# A three-helix minibinder against a DUF1018 domain

The binder covers a mostly helical surface of a DUF1018 domain-containing protein from Bacteroidia. Two stretches of the target form this surface, one at its N-terminus and one farther along the chain, and together they present a leucine-rich patch bordered by charged and polar side chains. All structures and outcomes here come from model predictions, and none from experiment.

Target sequence: MQTLMDRQQKLLLKKFHTLCGKAGIGEENKRAIVGSYGHVSSRDMSARELLDACEKIDISMRPNAVELDKWRKRLIAAIFGWRKALGKPSNMNEVKAIACRAAQAESFNAIPLERLRSLYYAFTKKQKDLEMVGELTAEELNYSAWVN

Starting binder, 78 residues: QEKEIDELNERIIKLLEKVDSESAKELRKIFRPLRKQVKKLKNNDGFTEDEKELIEFLMQLLAFIRRLIARKKAESKS

Structure prediction before any mutation:
């Protein structure tokens, strides 16, 4: 039983370093992770501690399906809103094509979560900028009427 | 019973060593008998605290391996 746990510890130690590499975790951050379990060297971590660390790193690298669906819906709405503000009604196919071009992606469902978030804010800003210009134009007309 | 748990653990170690996109079938073969041990554990029939802890660890480790297999499958489709 202890011998099997020692074998598992060695395997999980290898997986820990591999996952750190894939996640882009450098040596300084790796030492911080190991330190959070109360150790100086990763070799001193138990199999249970190594598994916990591996699971956290693995989870941090995976997209959240619920978050993806949330941000996909948000981005779609932001593009529809921007297109409506332009006076150019759009359909779902056109909105997805706009998103793909902006993200430089082959398909809408391939757009990564971070890109969905940044595109949402970009299109929301485009719409706010259009509405501000319209407000300024209305103010200019009112000012001209008063000057007359 | 201890022998059965040790045999499952050995198979899990082999699976952890060679995780690939094709490992899902082998994982299912391990998962079925391990679930039977979990059901026995819930009935609390003769398990020591060490055996309970080991079964919990093995379930957690299999869940981790399942996620690794899913990642490997996603990588092979890209």

Binder helix 1 lies along target L4, R7, Q8, L11, L12 and K15. Helix 3 sets F57, L61 and F64 around target L51, then reaches acidic target E55 and D58 with R67 and R71. Each trial modifies the running best, initially the starting design, and is compared with it. Replacements are always in the binder.

## The edge of helix 3 and the exterior of helix 2

Trial 1 replaces L with Q at position 68, and predicted binding is essentially unchanged. The leucine only grazes target D58, whereas the glutamine hydrogen-bonds to it and rests against target K15. Meanwhile, binder R71 loses its hydrogen bond to the D58 backbone, so the changes may cancel. The replacement is not kept.

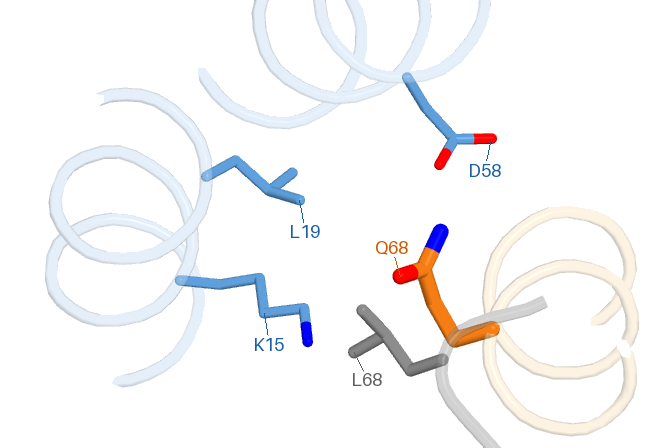
L to Q at position 68 beside target K15, L19 and D58, with the old side chain gray, the new one orange and the target's residues blue. In every panel, a dashed line is a polar contact in that particular model; the text follows the consensus of the predictions, so the two can differ.

Trial 2, N to K at position 43, scores level with the running best. Neither side chain at this helix 2 position makes a lasting contact with the target, which probably explains why the added charge matters so little. N43 stays.

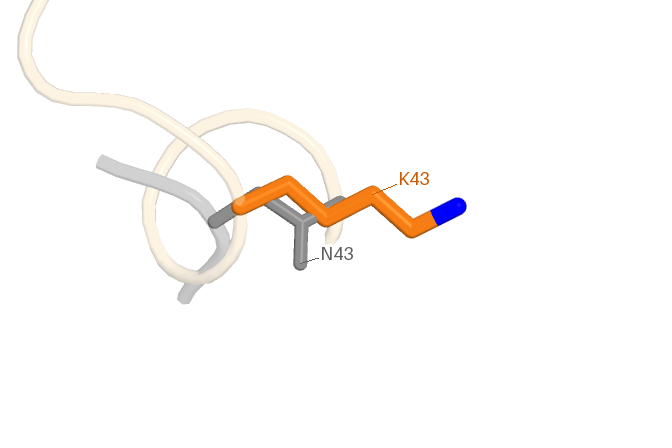
N to K at position 43, with the old binder overlaid on the new pose and no target residue near enough to draw.

## The nonpolar face of helix 3 and its neighbors

Trial 3 combines L to F at position 54, F to L at 57, L to F at 58 and F to W at 64. Computed binding goes down sharply. In the running best, L54 lies against target M1 and L58 brushes target Q8. F57 nestles among target M5, Q8, A47, R48 and L51, while F64 covers target L19, L51, C54 and E55. The variant has no reliable placement, so its contacts cannot be read. Shrinking one central side chain while enlarging others plausibly spoils the fit, and the set is dropped.

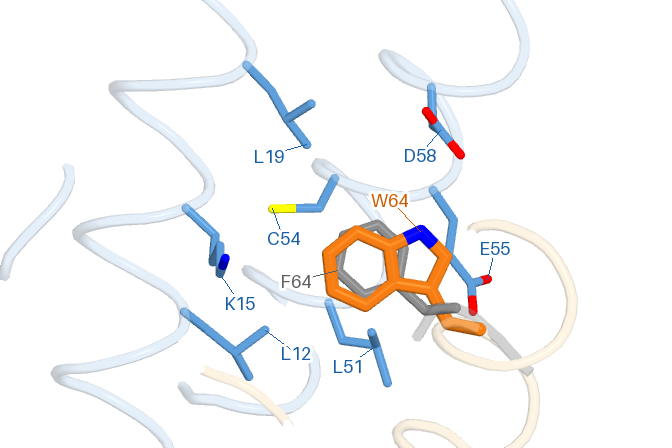
F to W at position 64, near target L19, L51, C54 and E55.

Trial 4 makes D to K at position 6, L to I at 54, F to W at 64 and R to K at 71, for a large predicted loss. Besides altering positions 54 and 64, it reverses the charge of a residue resting on target L4 and shortens the side chain paired with target D58. The resulting complex is too uncertain to show which change matters, and none is kept.

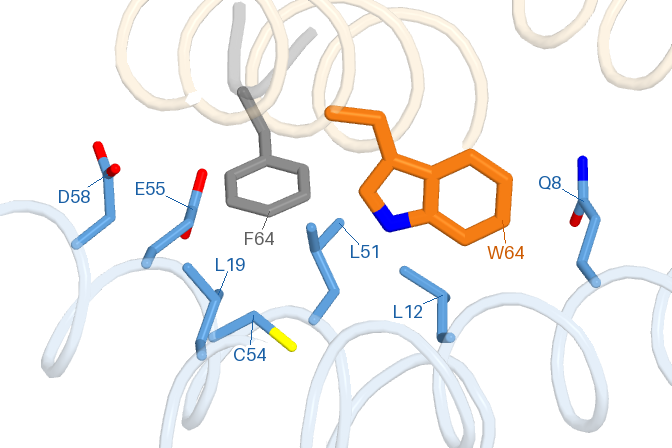
F to W at position 64, overlaid on the earlier pose among target L19, L51, C54 and E55.

In trial 5, the replacements are V to L at position 38, L to I at 54, F to W at 64 and K to A at 72. Predicted binding is reduced. V38, in helix 2, has no regular target partner. Alanine at 72 removes a positive charge near target K22, which should in principle ease repulsion, but any benefit is hidden in a variant whose docking is uncertain. The starting design remains the running best.

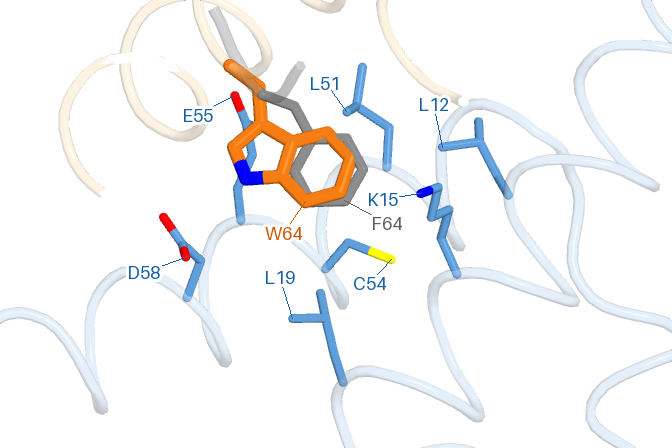
F to W at position 64, with target L12, L19, L51 and C54 among its neighbors.

Trial 6 brings together I to L at position 5, E to D at 53, F to W at 64 and R to K at 71, and scores far below the running best. I5 has no persistent target contact, while E53 makes a backbone hydrogen bond with target R48. No trustworthy pose emerges, and the set is discarded. Every variant with W64 so far has lost ground, suggesting that the larger ring fits poorly between target L19 and L51, although it has never been tested alone.

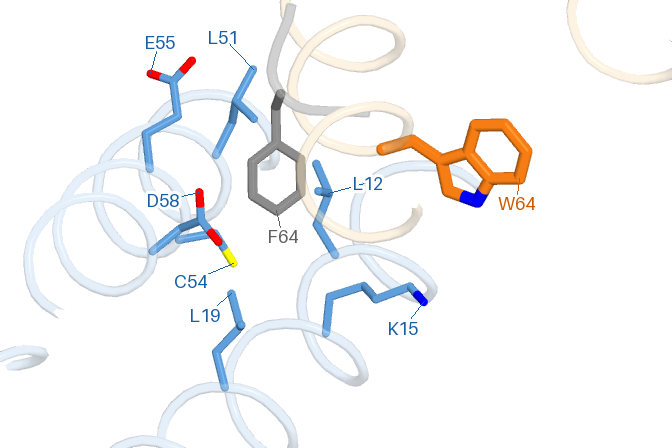
F to W at position 64, superposed on the earlier pose beside target L19, L51, C54 and E55.

Trial 7 introduces E to D at position 53, F to M at 57, L to V at 61 and L to A at 68. The predicted effect is strongly negative. F57 and L61 both press on target L51, and the variant exchanges them for a flexible chain and a shorter, branched one. Thinner packing is a reasonable guess, but there is no dependable pose to confirm it. Nothing carries forward.

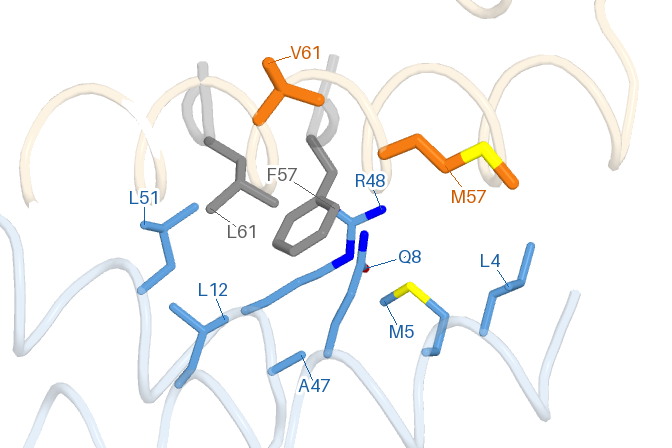
F to M at position 57 and L to V at 61, overlaid on the earlier pose near target M5, Q8, A47, R48 and L51.

## Helix 1 and the middle of helix 3

Trial 8 changes E to D at position 10, I to S at 13, E to Q at 53 and Q to Y at 60. Computed binding falls steeply. E10 originally forms a salt bridge with target R7, I13 lies across target L4, R7, Q8 and L11, and Q60 just reaches target L51 and E55. Aspartate has less reach, serine less nonpolar surface and tyrosine more bulk. With the placement unresolved, any of these could contribute, and all the replacements are set aside.

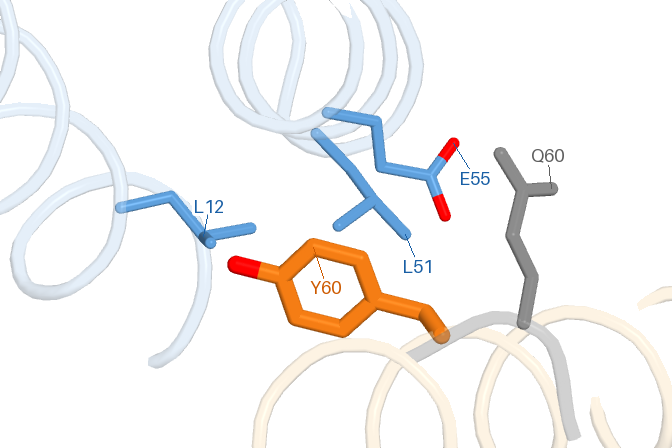
Q to Y at position 60, placed on the earlier pose next to target L12, L51 and E55.

Trial 9 tests I to L at position 13, L to I at 16, F to G at 57 and F to W at 64, with a large predicted loss. The helix 1 replacements reshape side chains that meet target L11, and L16 also covers target L12 and K15. Glycine removes the whole ring at 57 and tends to destabilize helices. The variant cannot be placed with confidence, so these effects stay entangled and it is not kept.

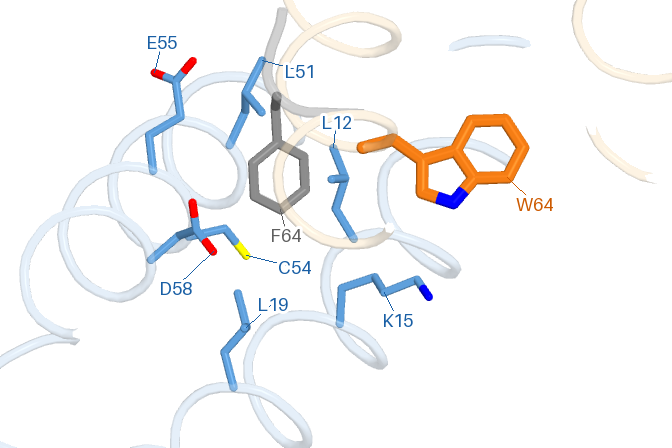
F to W at position 64, laid over the earlier pose near target L12, L19, L51 and C54.

Trial 10 is Q to F at position 60, and predicted binding is greatly reduced. The glutamine makes only glancing contact with target L51 and E55, yet replacing it is enough to leave the pose in doubt. A rigid nonpolar ring may be poorly accommodated beside the E55 carboxylate, which would also fit the tyrosine variant in trial 8. Phenylalanine is not adopted.

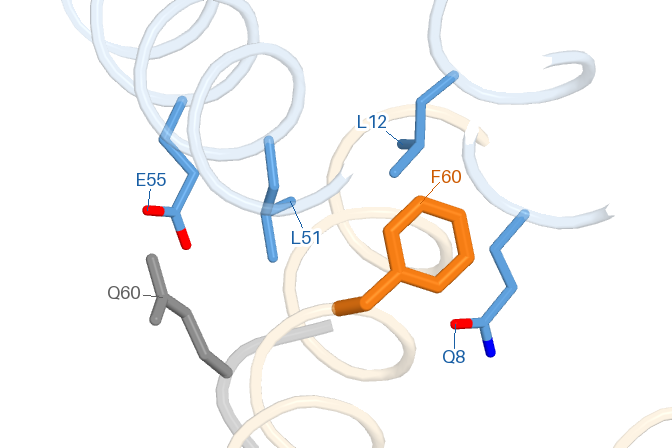
Q to F at position 60, overlaid on the earlier pose beside target Q8, L12, L51 and E55.

Trial 11 is Q to R at position 60, and predicted binding is improved. Where glutamine hardly engages the target, arginine forms salt bridges with target D52 and E55. Its long, flexible chain can carry a positive charge to these acids, something neither aromatic residue offers, and this likely accounts for the gain. The R60 design becomes the running best.

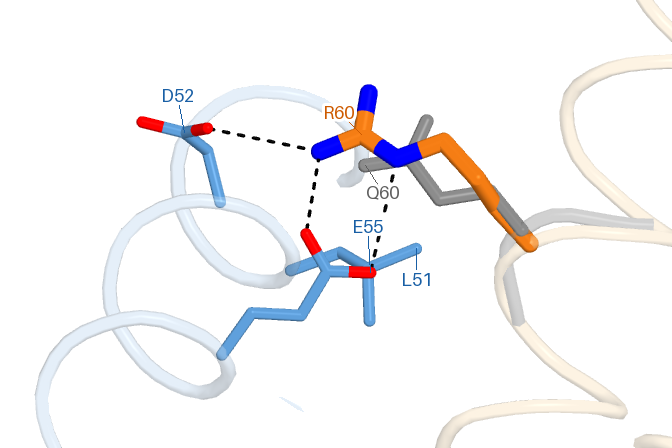
Q to R at position 60, with target L51, D52 and E55.

## Around target Q8 and D58

Trial 12, L to Q at position 58, leaves computed binding about where it was. The new amide hydrogen-bonds to target Q8, which the leucine only skims. However, binder N9 loses its own hydrogen bond to Q8, binder D6 leaves target L4, and binder K72 sits close to the like-charged target K22. The target glutamine seems to trade one partner for another, and the running best is unchanged.

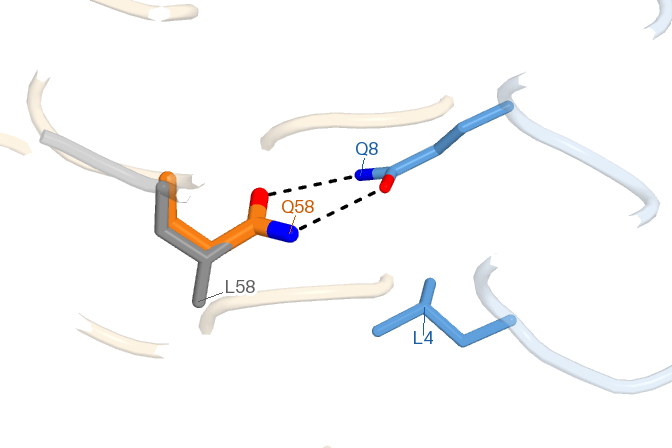
L to Q at position 58, near target L4 and Q8.

Trial 13 replaces R with Y at position 67. The predicted effect is strongly negative. R67 forms salt bridges with target E55 and D58, despite lying near positive target R62. Tyrosine cannot supply that charge pairing, and the variant has no well-defined pose. Attraction to the acids appears to outweigh the nearby repulsion, though the ring's shape could also contribute. R67 stays.

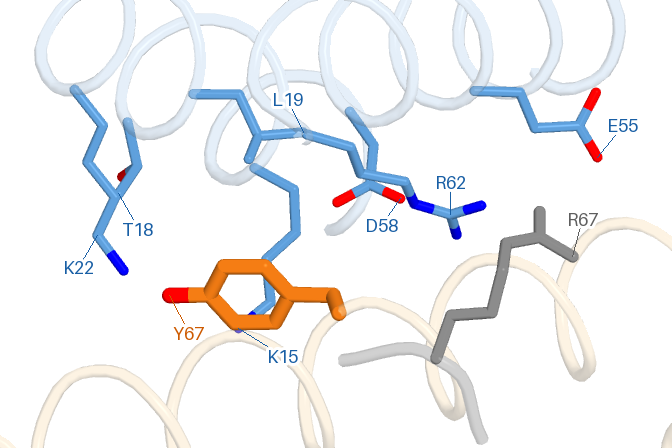
R to Y at position 67, superposed on the earlier pose near target E55, D58 and R62.

Trial 14 combines D to E at position 6, N to L at 9, K to A at 14 and L to I at 54, and scores well below the running best. D6 and N9 both lie against target L4, and leucine cannot reproduce the N9 hydrogen bond to target Q8. K14 has no stable target contact, and L54 now only brushes target M5 and R48. These modest contacts do not clearly explain so large a loss, and the new pose is unreliable. The set is dropped.

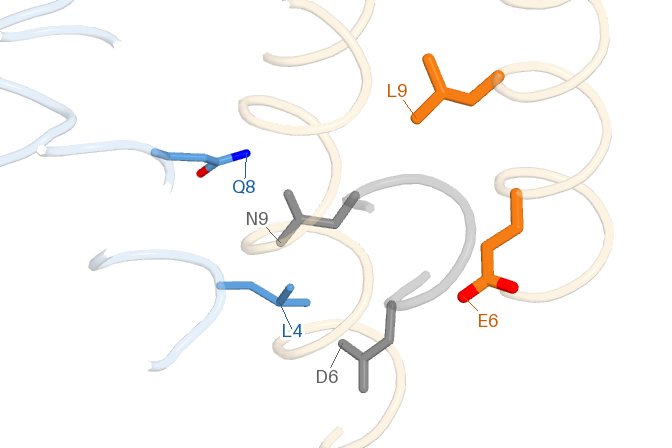
N to L at position 9 and D to E at 6, overlaid on the earlier pose by target L4 and Q8.

Trial 15 combines N to G at position 9, I to T at 13, L to Q at 58 and R to K at 71, for a large predicted gain. G9 gives up the hydrogen bond to target Q8 and keeps only slight contact with Q8 and L4. T13 replaces the isoleucine's spread over target L4, R7 and Q8 with packing and a hydrogen bond focused on Q8, and Q58 hydrogen-bonds to Q8 too. K71 keeps the salt bridge to target D58 but not the backbone hydrogen bond.

Elsewhere, binder L54 settles against target M5 and binder L61 against target L12, while binder D6 leaves target L4. Smaller side chains on helix 1 may let the binder seat more closely while still giving Q8 polar partners. No single replacement can take the credit: Q58 alone was neutral, and K71 also appeared in losing sets. All four are carried into the new running best.

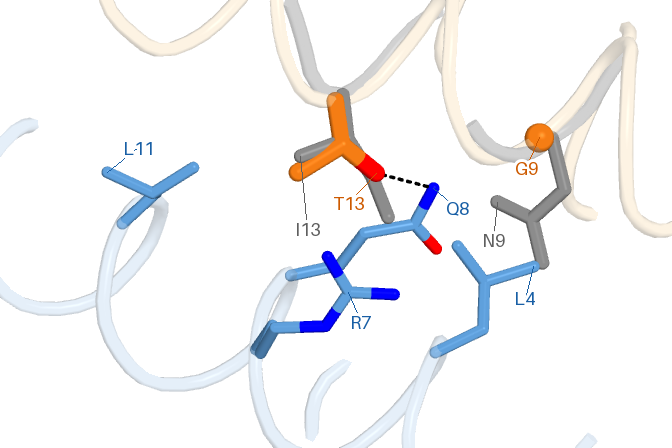
I to T at position 13 and N to G at 9, facing target L4, R7, Q8 and L11.

## The rim and the center of the interface

Trial 16 returns to L to Q at position 68, and predicted binding holds steady. The leucine now already rests on target K15. Glutamine preserves that contact and adds a hydrogen bond to target D58, perhaps worth little at a rim where water competes for the same groups. L68 is retained.

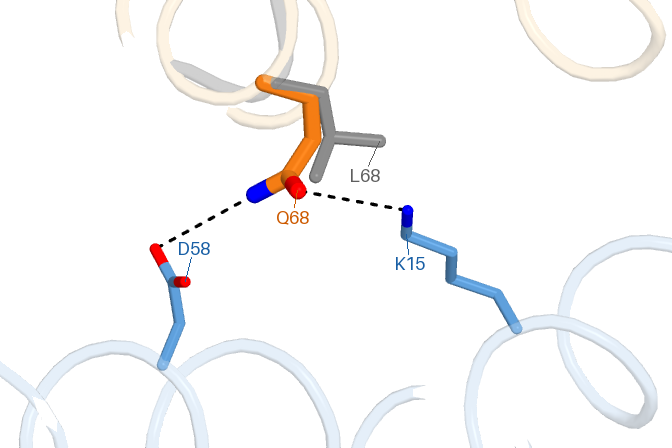
L to Q at position 68 beside target K15 and D58, with the old binder overlaid on the new pose.

Trial 17 makes E to T at position 2, with no clear predicted effect. The glutamate's faint contact with target M1 disappears, as does the contact between binder F64 and target L19. The tip of helix 1 seems to contribute little, and E2 stays.

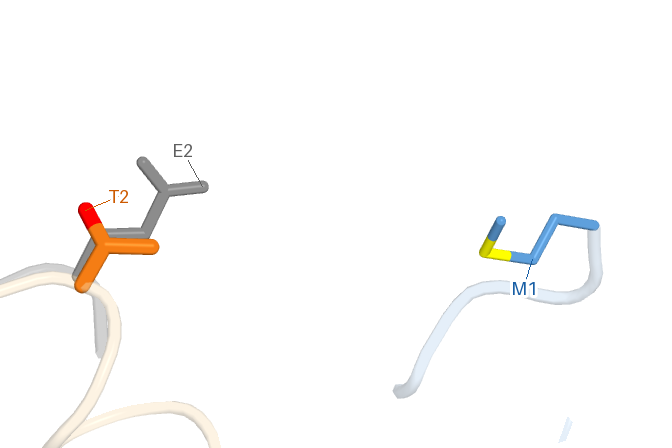
E to T at position 2, near target M1.

Trial 18 introduces E to M at position 10, L to Q at 16, F to Q at 57 and R to G at 67. Computed binding goes down substantially. M10 touches target L4 instead of forming a salt bridge with target R7. Q16 keeps target L11 but loses L12 and K15, and Q57 keeps target R48 but loses M5, A47 and L51. G67 abandons the salt bridges to target E55 and D58, and binder F64 slips off target L19.

Binder I5 and D6 pick up target M1, and binder E17 pairs with target R7. These peripheral contacts apparently cannot make up for the combined loss of nonpolar packing and charge pairing, and the variant is not kept.

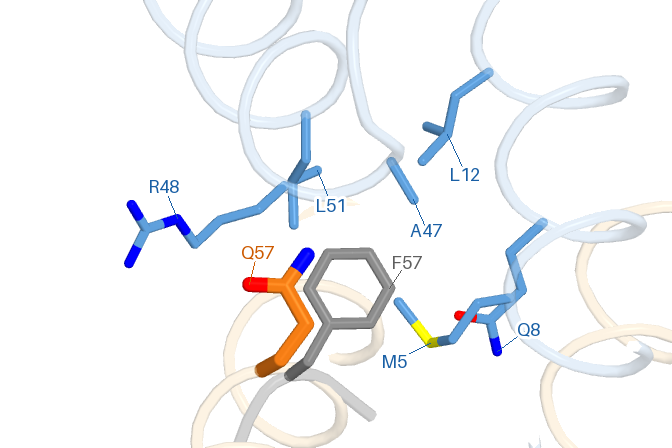
F to Q at position 57, among target M5, A47, R48 and L51.

## The interface as a whole

The overall best is the trial 15 design, which carries G9, T13, Q58, R60 and K71. It scores far above the start, and its interface is modelled with confidence.

Final binder sequence: QEKEIDELGERITKLLEKVDSESAKELRKIFRPLRKQVKKLKNNDGFTEDEKELIEFQMRLLAFIRRLIAKKKAESKS

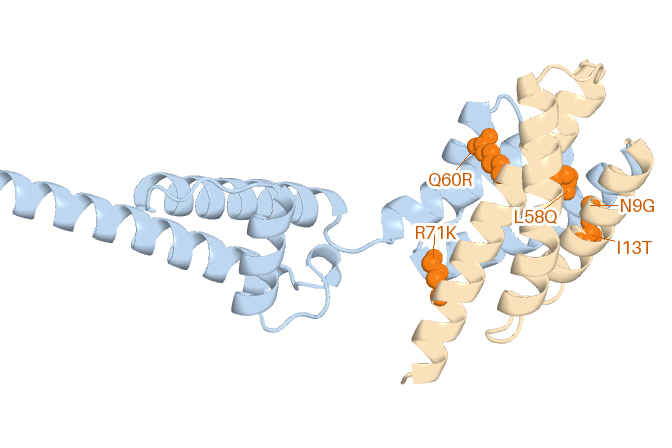
The whole final complex, with the target pale blue, the binder pale orange and side chains that differ from the start as orange spheres.

The predictions favor a nonpolar center built on binder F57, L61 and F64 around target L51. Binder L54 extends it toward target M1 and M5, and binder L16 covers target L11, L12 and K15. Target Q8 is well served by hydrogen-bonding partners, binder T13 and Q58, together with a small residue at 9, although this arrangement is supported only as a group.

Around that center, the predictions favor complementary charge. The clearest evidence is for arginine at binder position 60, facing target D52 and E55, and at 67, facing target E55 and D58. Binder K71 also pairs with D58, while binder E10 and E53 meet target R7 and R48. Binder positions 2, 43 and 68 tolerate the replacements tried without benefiting.

The predictions argue most directly against phenylalanine at 60 and tyrosine at 67. Tryptophan at 64, isoleucine at 54 and giving up the ring at 57 also look best avoided, with the caution that each was tried only alongside other replacements.